An asparagine in a loop of the Megamonas phage tail assembly protein was the landmark of this site, with hydrogen bonds converging on it from CDR1, CDR3 and the framework of the starting nanobody. Nearby lay a target strand that paired with CDR2, and the end of a helix leading into another loop.

The target sequence was: MKVILNKGINVNDNIVTEIDLDFDKLTGKDLIAAEKETRHLGDQTPSVLLSMTYQASIVAKIVGVPVDDILALSATDFKKLIAPTASFLLG

The starting nanobody was: DVQLVESGGGLVQAGGSLGLSCAASGTISSRNRMGWYRQAPGKQREMVATSVKDGANLYADSAKGRFTISRDNAKNTVYLQMNSLKPEDTAVYYCNYRDIDDLSRPKNYWGQGTQVTVSS

This is the structural model for those sequences.
């Protein structure tokens, strides 16, 4: 799935504007690791699948950046990445 | 230590295509990004595309729609297919391997570079 960002994300001092997301390579370990990271960030949402912090942690793993870099995106770009991730997790 | 062997490059007419490949050997990290940067004369090195092992493919704005990165994890090799080449794509293309096992302390490795020249 291709996501086109408006402002983009800084990766190694370079702006990335196109991300080809692939959720099929995620494992159960990846989902559990994202839950741990979400709790470390202080999110106590009972179902992590509904947490945008959890969804951002999943995106961060797929993109290979720290979760703080996803959280620092513009609201528009954040939503562009979160929407397909939420759809994958909940659908 | 990681060693990178690049191949591809050369001279092509505008509108043409070229493929690049880069194989990594040595101590391969479980998490890494492999891809290409380029540097034109008098300009700073810029990212073109990178592939996260078992993750996303990431493209800079200059590459979108024309370049495709792909990866063979068994060979630790990444490929860049460059289509619809323009004279502005003329540069030295460098393979990059970035160890991201620890995102707070990433390690970077670079190839020697390969020349891509696009004539009008």
């Amino acid at each position: 799935m291709k996501v086109i960002l408006n402002k983009g994300i800084n990766v190694n001092d370079n702006i990335v504007t196109e991300i080809d997301l692939d959720f099929d390579k995620l494992t159960g370990k990846d989902l559990i690791a994202a839950e741990k990271e979400t709790r470390h960030l202080g999110d106590q949402t009972p179902s992590v699948l509904l947490s945008m912090t959890y969804q951002a942690s999943i995106v961060a793993k797929i993109v290979g950046v720290p979760v703080d870099d996803i959280l620092a995106l513009s609201a528009t770009d954040f939503k562009k990445l979160i929407a397909p991730t939420a759809s994958f997790l909940l659908g | 230590d990681v060693q990178l062997v690049e191949s591809g490059g050369g001279l092509v007419q505008a509108g043409g295509s070229l493929g690049l490949s880069c194989a990594a050997s040595g101590t391969i990290s479980s998490r890494n990004r492999m891809g290409w940067y380029r540097q034109a004369p008098g300009k700073q090195r810029e990212m073109v595309a990178t592939s996260v092992k078992d993750g996303a493919n990431l493209y800079a704005d200059s590459a979108k729609g024309r370049f495709t990165i792909s990866r063979d994890n068994a060979k630790n090799t990444v490929y860049l297919q460059m289509n619809s080449l323009k004279p502005e794509d003329t540069a030295v293309y460098y393979c990059n391997y970035r160890d991201i096992d620890d995102l707070s302390r990433p390690k970077n490795y670079w190839g020697q570079g390969t020349q891509v020249t696009v004539s009008s």

All structures and binding effects described here were computed, and none was measured.

Round 1 changed the binder from D to E at position 101, a CDR3 residue with no lasting contact with the target. Following this mutation, predicted binding was enhanced. The glutamate made no steady contact either, so the interface did not explain the gain. This design became the reference, the best so far and the basis for further mutation.

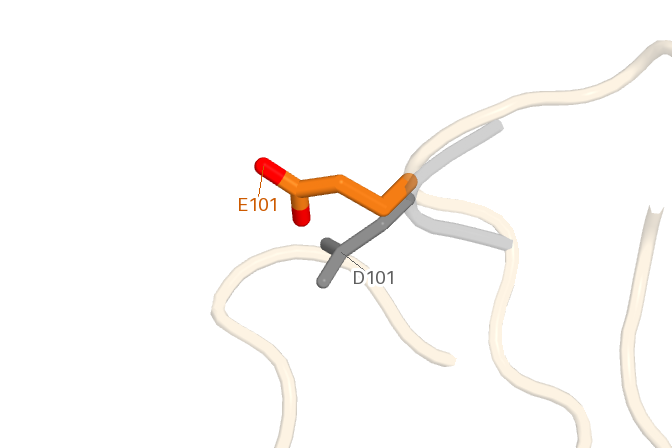
D to E at position 101, with no target residue near enough to draw; close-ups show old side chains in gray, new ones in orange and target residues in blue. In every panel, a dashed line is a polar contact in that particular model; the description keeps to bonds found in a majority of the models.

Round 2 combined R to M at position 33, K to L at 53, R to Y at 98 and S to A at 104. In the reference, R33 hydrogen-bonded to the backbone of target G64, and R98 lay against the landmark asparagine, target N12, and hydrogen-bonded to it. The other two had no stable contacts. When these mutations were introduced, the modelled complex was far tighter, and all four were carried forward.

M33 nestled against target V11 and G64, while Y98 rested on target N12. Elsewhere, binder N108 gained a hydrogen bond to that asparagine, and binder R31 lost its bond to the backbone of target K61. Methionine plausibly suited the nonpolar valine better than a charged arginine, which is costly to bury, but no single mutation could be credited.

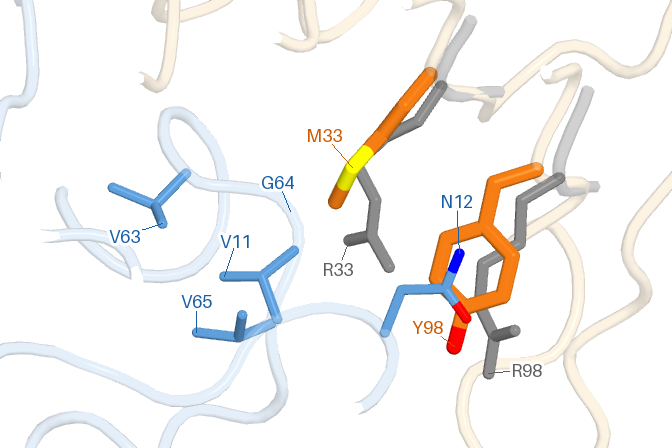
R to M at position 33 and R to Y at 98, with target V11, N12, V63, G64 and V65.

Round 3 tried N to D at position 108, the CDR3 residue now hydrogen-bonded to target N12. Taken on its own, the mutation appeared to strongly disfavor predicted binding. The aspartate still made a hydrogen bond to the same residue, so the contacts did not account for the loss. One possibility was that a negative charge was poorly tolerated where a neutral amide had been.

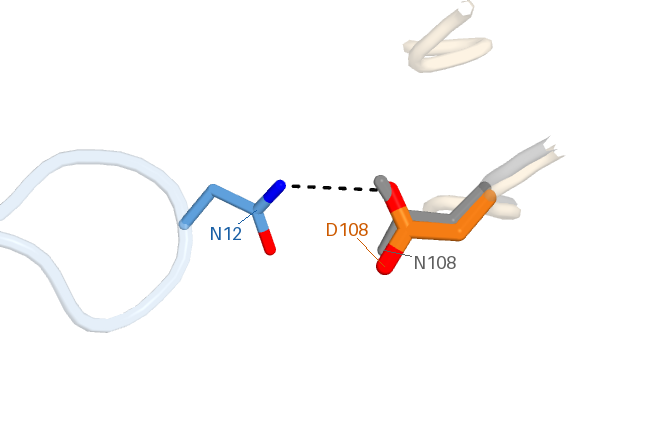
N to D at position 108, beside target N12.

Round 4 brought M to K at position 33, A to M at 56, N to K at 57 and I to H at 100. M33 had touched target V11 and G64, and I100 also met that glycine. In CDR2, A56 sat against target L21 and I62, with a backbone bond to the latter, and N57 paired its backbone with target D20. This binder was expected to bind far less avidly than the reference and was dropped. It could not be placed reliably on the target. Charge at a nonpolar contact or crowding at position 56 may have contributed.

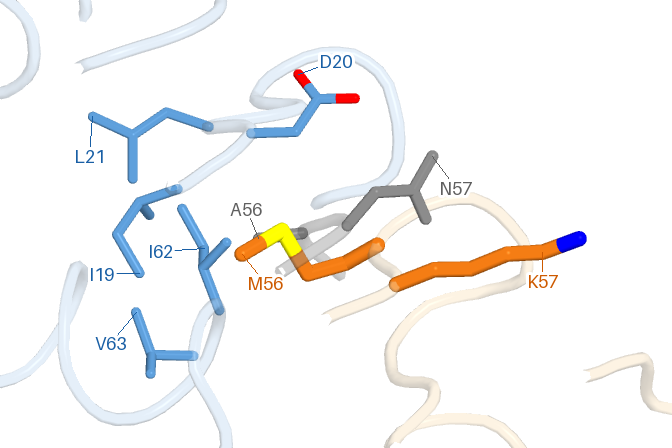
A to M at position 56 and N to K at 57, with target I19, D20, L21, I62 and V63.

Round 5 changed Y to G at position 59. This CDR2 tyrosine had made backbone hydrogen bonds with target T17 and E18 while leaning against E18. Following the mutation, computed binding was greatly reduced, and the reference stood. The binder shifted, and G59 held no steady contact. Glycine can form the same backbone bonds in principle, so the tyrosine probably helped hold the strand in place, through its side-chain contact and lower flexibility.

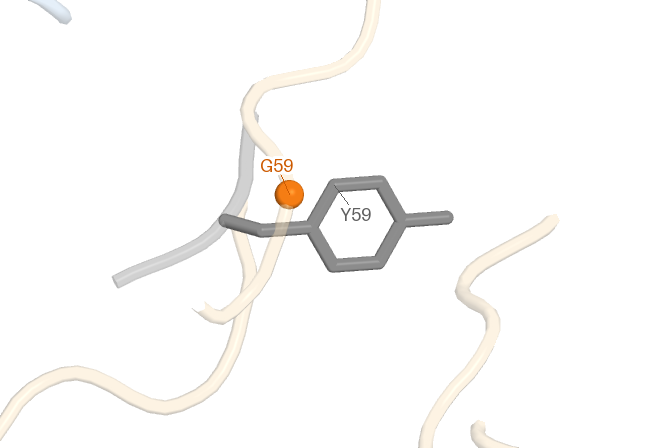
Y to G at position 59, with the old binder laid onto the new pose and no target residue near enough to draw.

Round 6 combined V to A at position 52, N to E at 57, Y to R at 59 and L to V at 103. V52 had contacted target V63, N57 and Y59 had paired with the target strand, and L103 in CDR3 had covered target V65 and P66. With these mutations introduced, the predicted complex was far weaker, and none was kept. No dependable binding geometry emerged. Shortening two hydrophobic side chains could have loosened the fit, and the new glutamate may have been repelled by target D20.

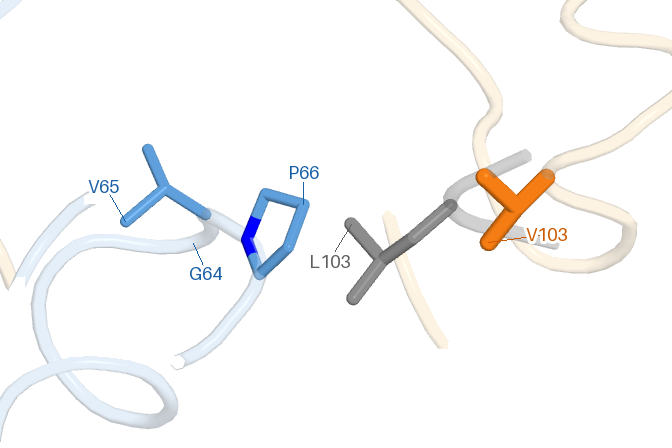
L to V at position 103, laid onto the earlier design's pose, with target G64, V65 and P66.

Round 7 joined Y to R at position 59 with I to H at 100, L to N at 103 and N to H at 108. Y59 had lain along the target strand, I100 and L103 had met the target loop from G64 to P66, and N108 had bonded to target N12. Taken together, the mutations appeared to weigh heavily against predicted binding and were discarded. The binder's position was uncertain, though replacing hydrophobic loop contacts with polar residues was a plausible cost.

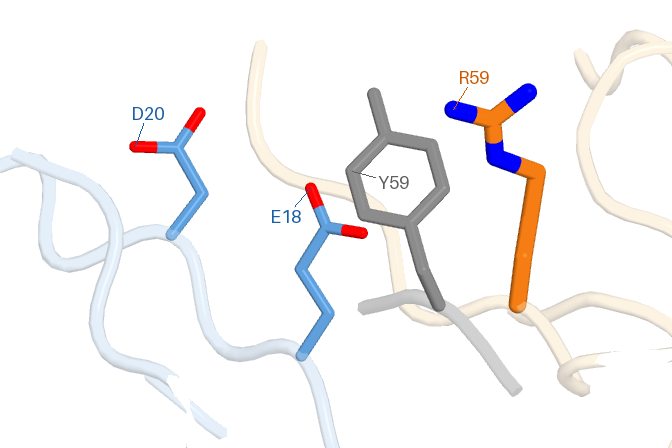
Y to R at position 59, with target E18 and D20.

Round 8 tested R to S at position 31, a CDR1 arginine that sat close to the like charge of target K61. The binder with serine was expected to bind much less avidly than the reference, so arginine stayed. No trustworthy arrangement of the complex was found. Removing a repulsion would ordinarily help, and the contacts left this result unexplained.

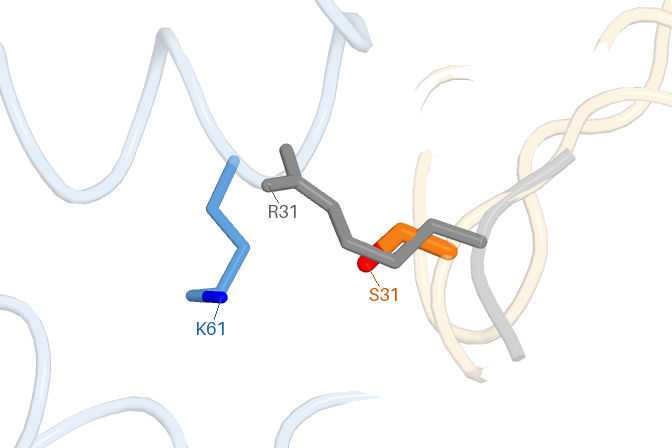
R to S at position 31, with target K61.

Round 9 made M to F at position 33, V to W at 52, N to F at 96 and L to V at 103. On the target, M33 had met V11 and G64, V52 had met V63, N96 had grazed N12, and L103 had covered V65 and P66. Following these mutations, modelled binding was sharply reduced, and the reference was unchanged. The variant had no well-defined placement. Three new aromatic rings may have been too bulky for the space, although their effects were not separated.

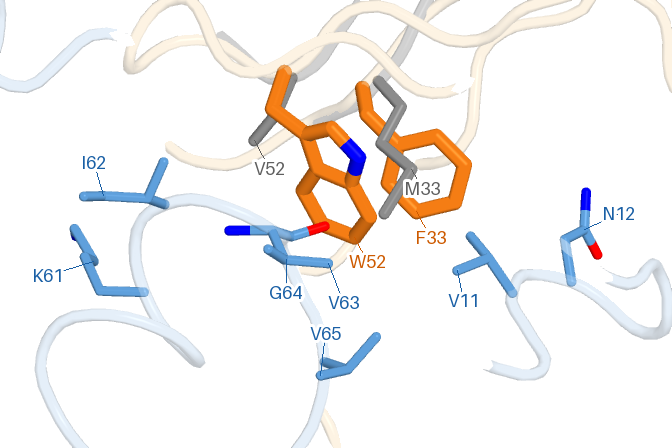
V to W at position 52 and M to F at 33, laid onto the earlier design's pose, with target V11, N12 and K61 through V65.

Round 10 changed N to S at position 57, where the binder's backbone hydrogen-bonded to that of target D20. When serine was introduced, the predicted complex was tighter, and this design became the reference. S57 kept the same backbone pairing, so no new contact explained the gain. Serine may simply have suited an extended strand better than asparagine did.

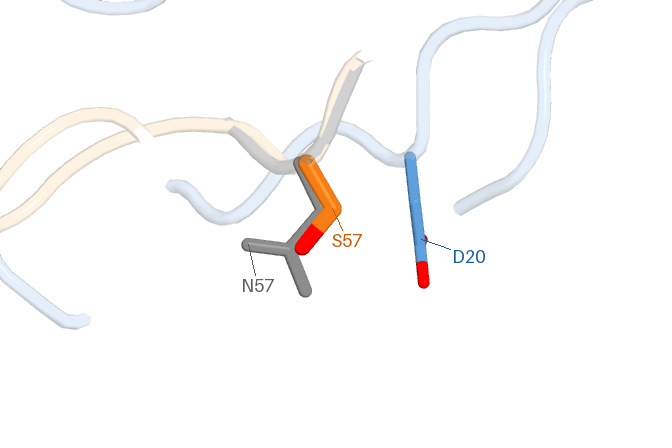
N to S at position 57, with target D20.

Round 11 combined G to Y at position 55, Y to H at 59, I to L at 100 and N to S at 108. G55 in CDR2 had only brushed target D22 and I62. Y59 had paired with the target strand, I100 had touched target G64, and N108 had bonded to target N12. As a group, the mutations appeared to strongly disfavor computed binding and were not retained. The new contacts could not be determined. A tyrosine might have strained a turn that relied on glycine's flexibility, but the other mutations also altered contact residues.

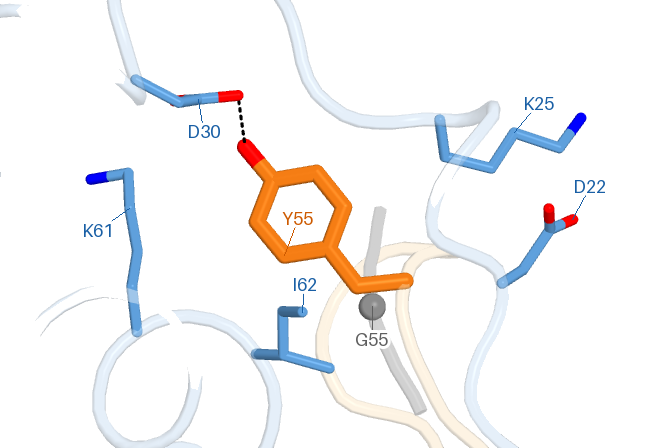
G to Y at position 55, with target D22, K25, D30, K61 and I62.

Round 12 introduced R to I at position 31, Y to R at 98, I to L at 100 and N to D at 108. R31 had no persistent contact in this reference, I100 met target G64, and Y98 and N108 both engaged target N12. This binder was predicted to bind far less avidly than the reference and was set aside. It found no convincing position on the target. The aspartate had already been costly alone, so the result said little about restoring arginine at position 98.

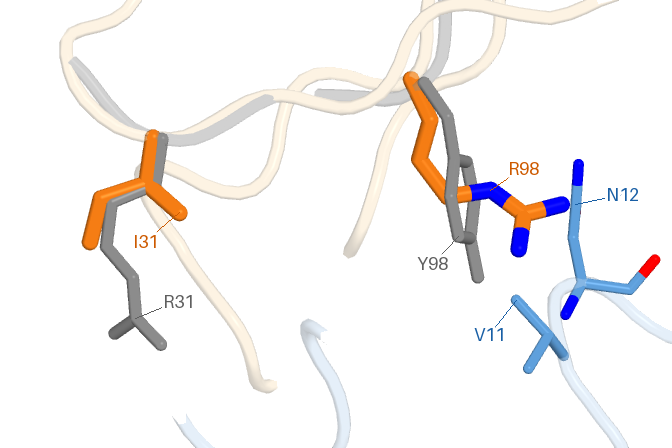
Y to R at position 98 and R to I at 31, laid onto the earlier design's pose, with target V11 and N12.

Round 13 tried Y to P at position 59, the backbone partner of target T17 and E18. Following this mutation, predicted binding fell steeply, and the tyrosine was retained. The complex could not be modelled with confidence. Proline lacks a backbone amide hydrogen and fits poorly into paired strands, so it probably disrupted the pairing as well as removing the tyrosine's side-chain contact.

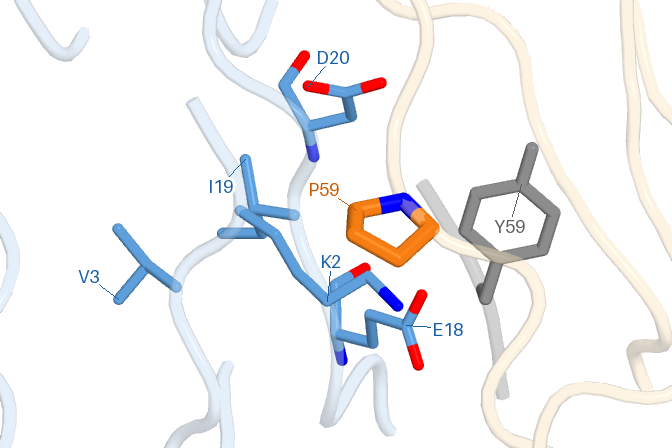
Y to P at position 59, laid onto the earlier design's pose, with target K2, V3, E18, I19 and D20.

Round 14 changed A to W at position 56, where alanine sat against target I62 and shared a backbone hydrogen bond with it. When tryptophan was introduced, the computed complex was much weaker, and the mutation was rejected. No reliable structure showed where the ring went. The close approach of the backbones likely left little room, which also fitted the loss in the earlier combination containing methionine here.

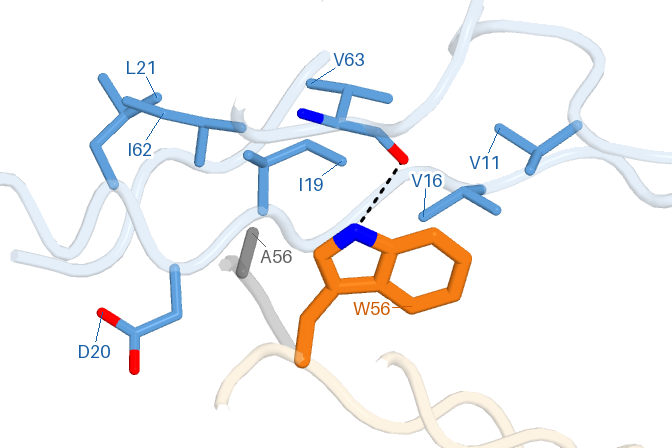
A to W at position 56, with target residues including I19, L21, I62 and V63.

Round 15 tested V to L at position 52, the CDR2 residue resting against target V63. Taken on its own, this conservative mutation appeared to strongly disfavor predicted binding, so valine stayed. The binding geometry was unresolved. Alanine and tryptophan had also fared badly here, though only in combinations, which suggested a need for valine's compact, branched shape beyond hydrophobicity alone.

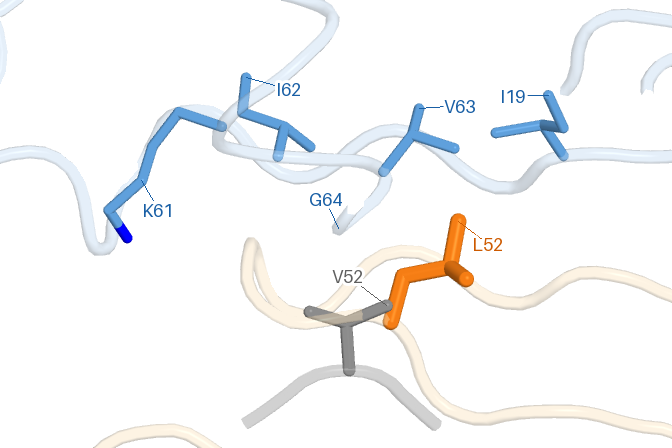
V to L at position 52, laid onto the earlier design's pose, with target I19 and K61 through G64.

Round 16 combined L to G at position 58, Y to N at 59, N to D at 96 and N to G at 108. L58 had occupied a hydrophobic patch formed by target V11, V16, I19 and V63, next to the strand pairing of Y59. N96 had skimmed target N12, and N108 had bonded to it. The resulting binder was expected to bind far less avidly than the reference and went no further. Its placement was unclear. Emptying the hydrophobic patch was a likely cost, but the leucine was never mutated alone.

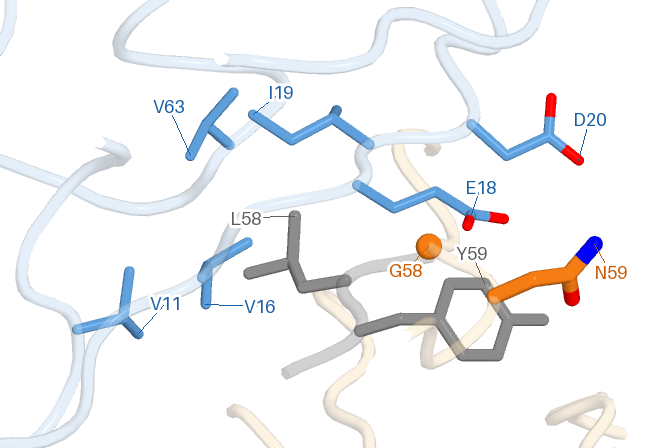
L to G at position 58 and Y to N at 59, laid onto the earlier design's pose, with target V11, V16, E18, I19, D20 and V63.

Round 17 made D to N at position 54, Y to F at 59, L to F at 103 and N to M at 108. D54 in CDR2 had made glancing contact with target K25, and Y59 had bonded to target T17 and E18. L103 had covered target V65 and P66, and N108 had bonded to target N12. Following these mutations, predicted binding was greatly reduced, and the reference held.

N54 still brushed target K25, while F59 kept its contacts with target E18 but lost the backbone bond to T17. F103 extended its contact to target G64, and M108 touched target N12 without a hydrogen bond. The added nonpolar contact apparently did not make up for the lost polar interactions, though no one mutation could be blamed.

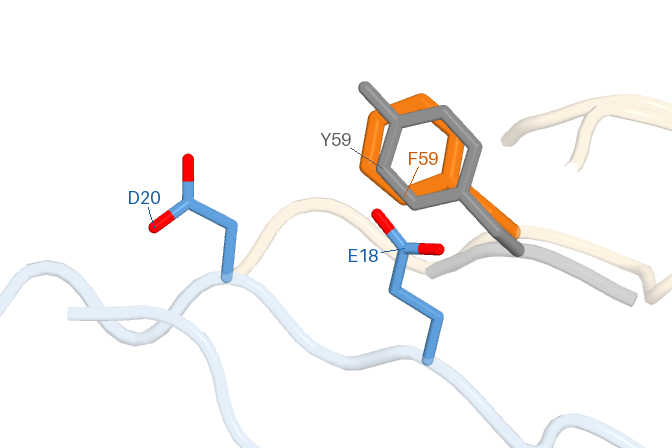
Y to F at position 59, with target E18 and D20.

Round 18 changed N to S at position 96, a CDR3 residue that only just reached target N12. When serine was introduced, the modelled complex was far weaker, and asparagine was kept. The variant had no dependable placement. So slight a contact did not explain so large a loss, although binder N96 may have helped organize its neighbors around the target asparagine.

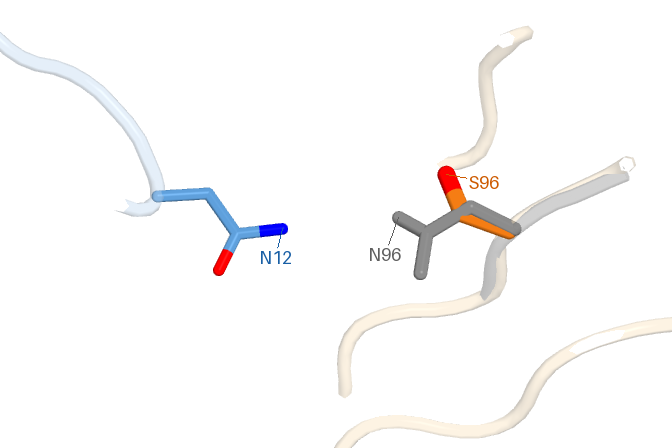
N to S at position 96, laid onto the earlier design's pose, with target N12.

The best design overall was the reference from round 10. It carried R to M at position 33, K to L at 53, N to S at 57, R to Y at 98, D to E at 101 and S to A at 104. It was predicted to bind far better than the starting nanobody, and its interface was modelled with confidence.

Its sequence was: DVQLVESGGGLVQAGGSLGLSCAASGTISSRNMMGWYRQAPGKQREMVATSVLDGASLYADSAKGRFTISRDNAKNTVYLQMNSLKPEDTAVYYCNYYDIEDLARPKNYWGQGTQVTVSS

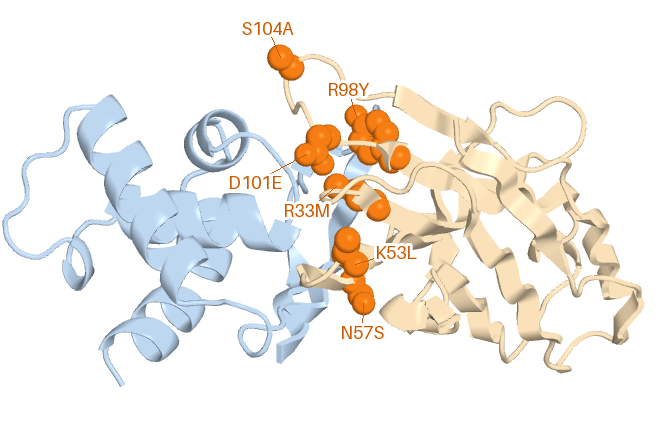
The whole final complex, with the target in pale blue, the binder in pale orange and side chains that differ from the start as orange spheres.

The predictions favored a binder whose CDR2 paired backbone to backbone with the target: a small alanine at position 56 against target I62, serine at 57 opposite target D20, and tyrosine at 59 along target T17 and E18. They also favored closely fitted nonpolar side chains, with leucine at 58 in the hydrophobic patch, valine at 52 on target V63, methionine at 33 on target V11 and G64, and isoleucine at 100 and leucine at 103 on the target loop from G64 to P66.

Around target N12, the preferred partners were neutral: binder Y37 and N108 for hydrogen bonds, Y98 for aromatic contact and N96 close by. In the framework, M47 met target V11, N14 and V16, and D61 bonded to target T17, though neither these nor Y37 were varied.

The clearest things to avoid in the binder, each predicted to be costly alone, were glycine or proline at 59, tryptophan at 56, leucine at 52 and aspartate at 108. Serine at 31 or 96 was also strongly disfavored, so having little contact with the target did not make a position safe to change.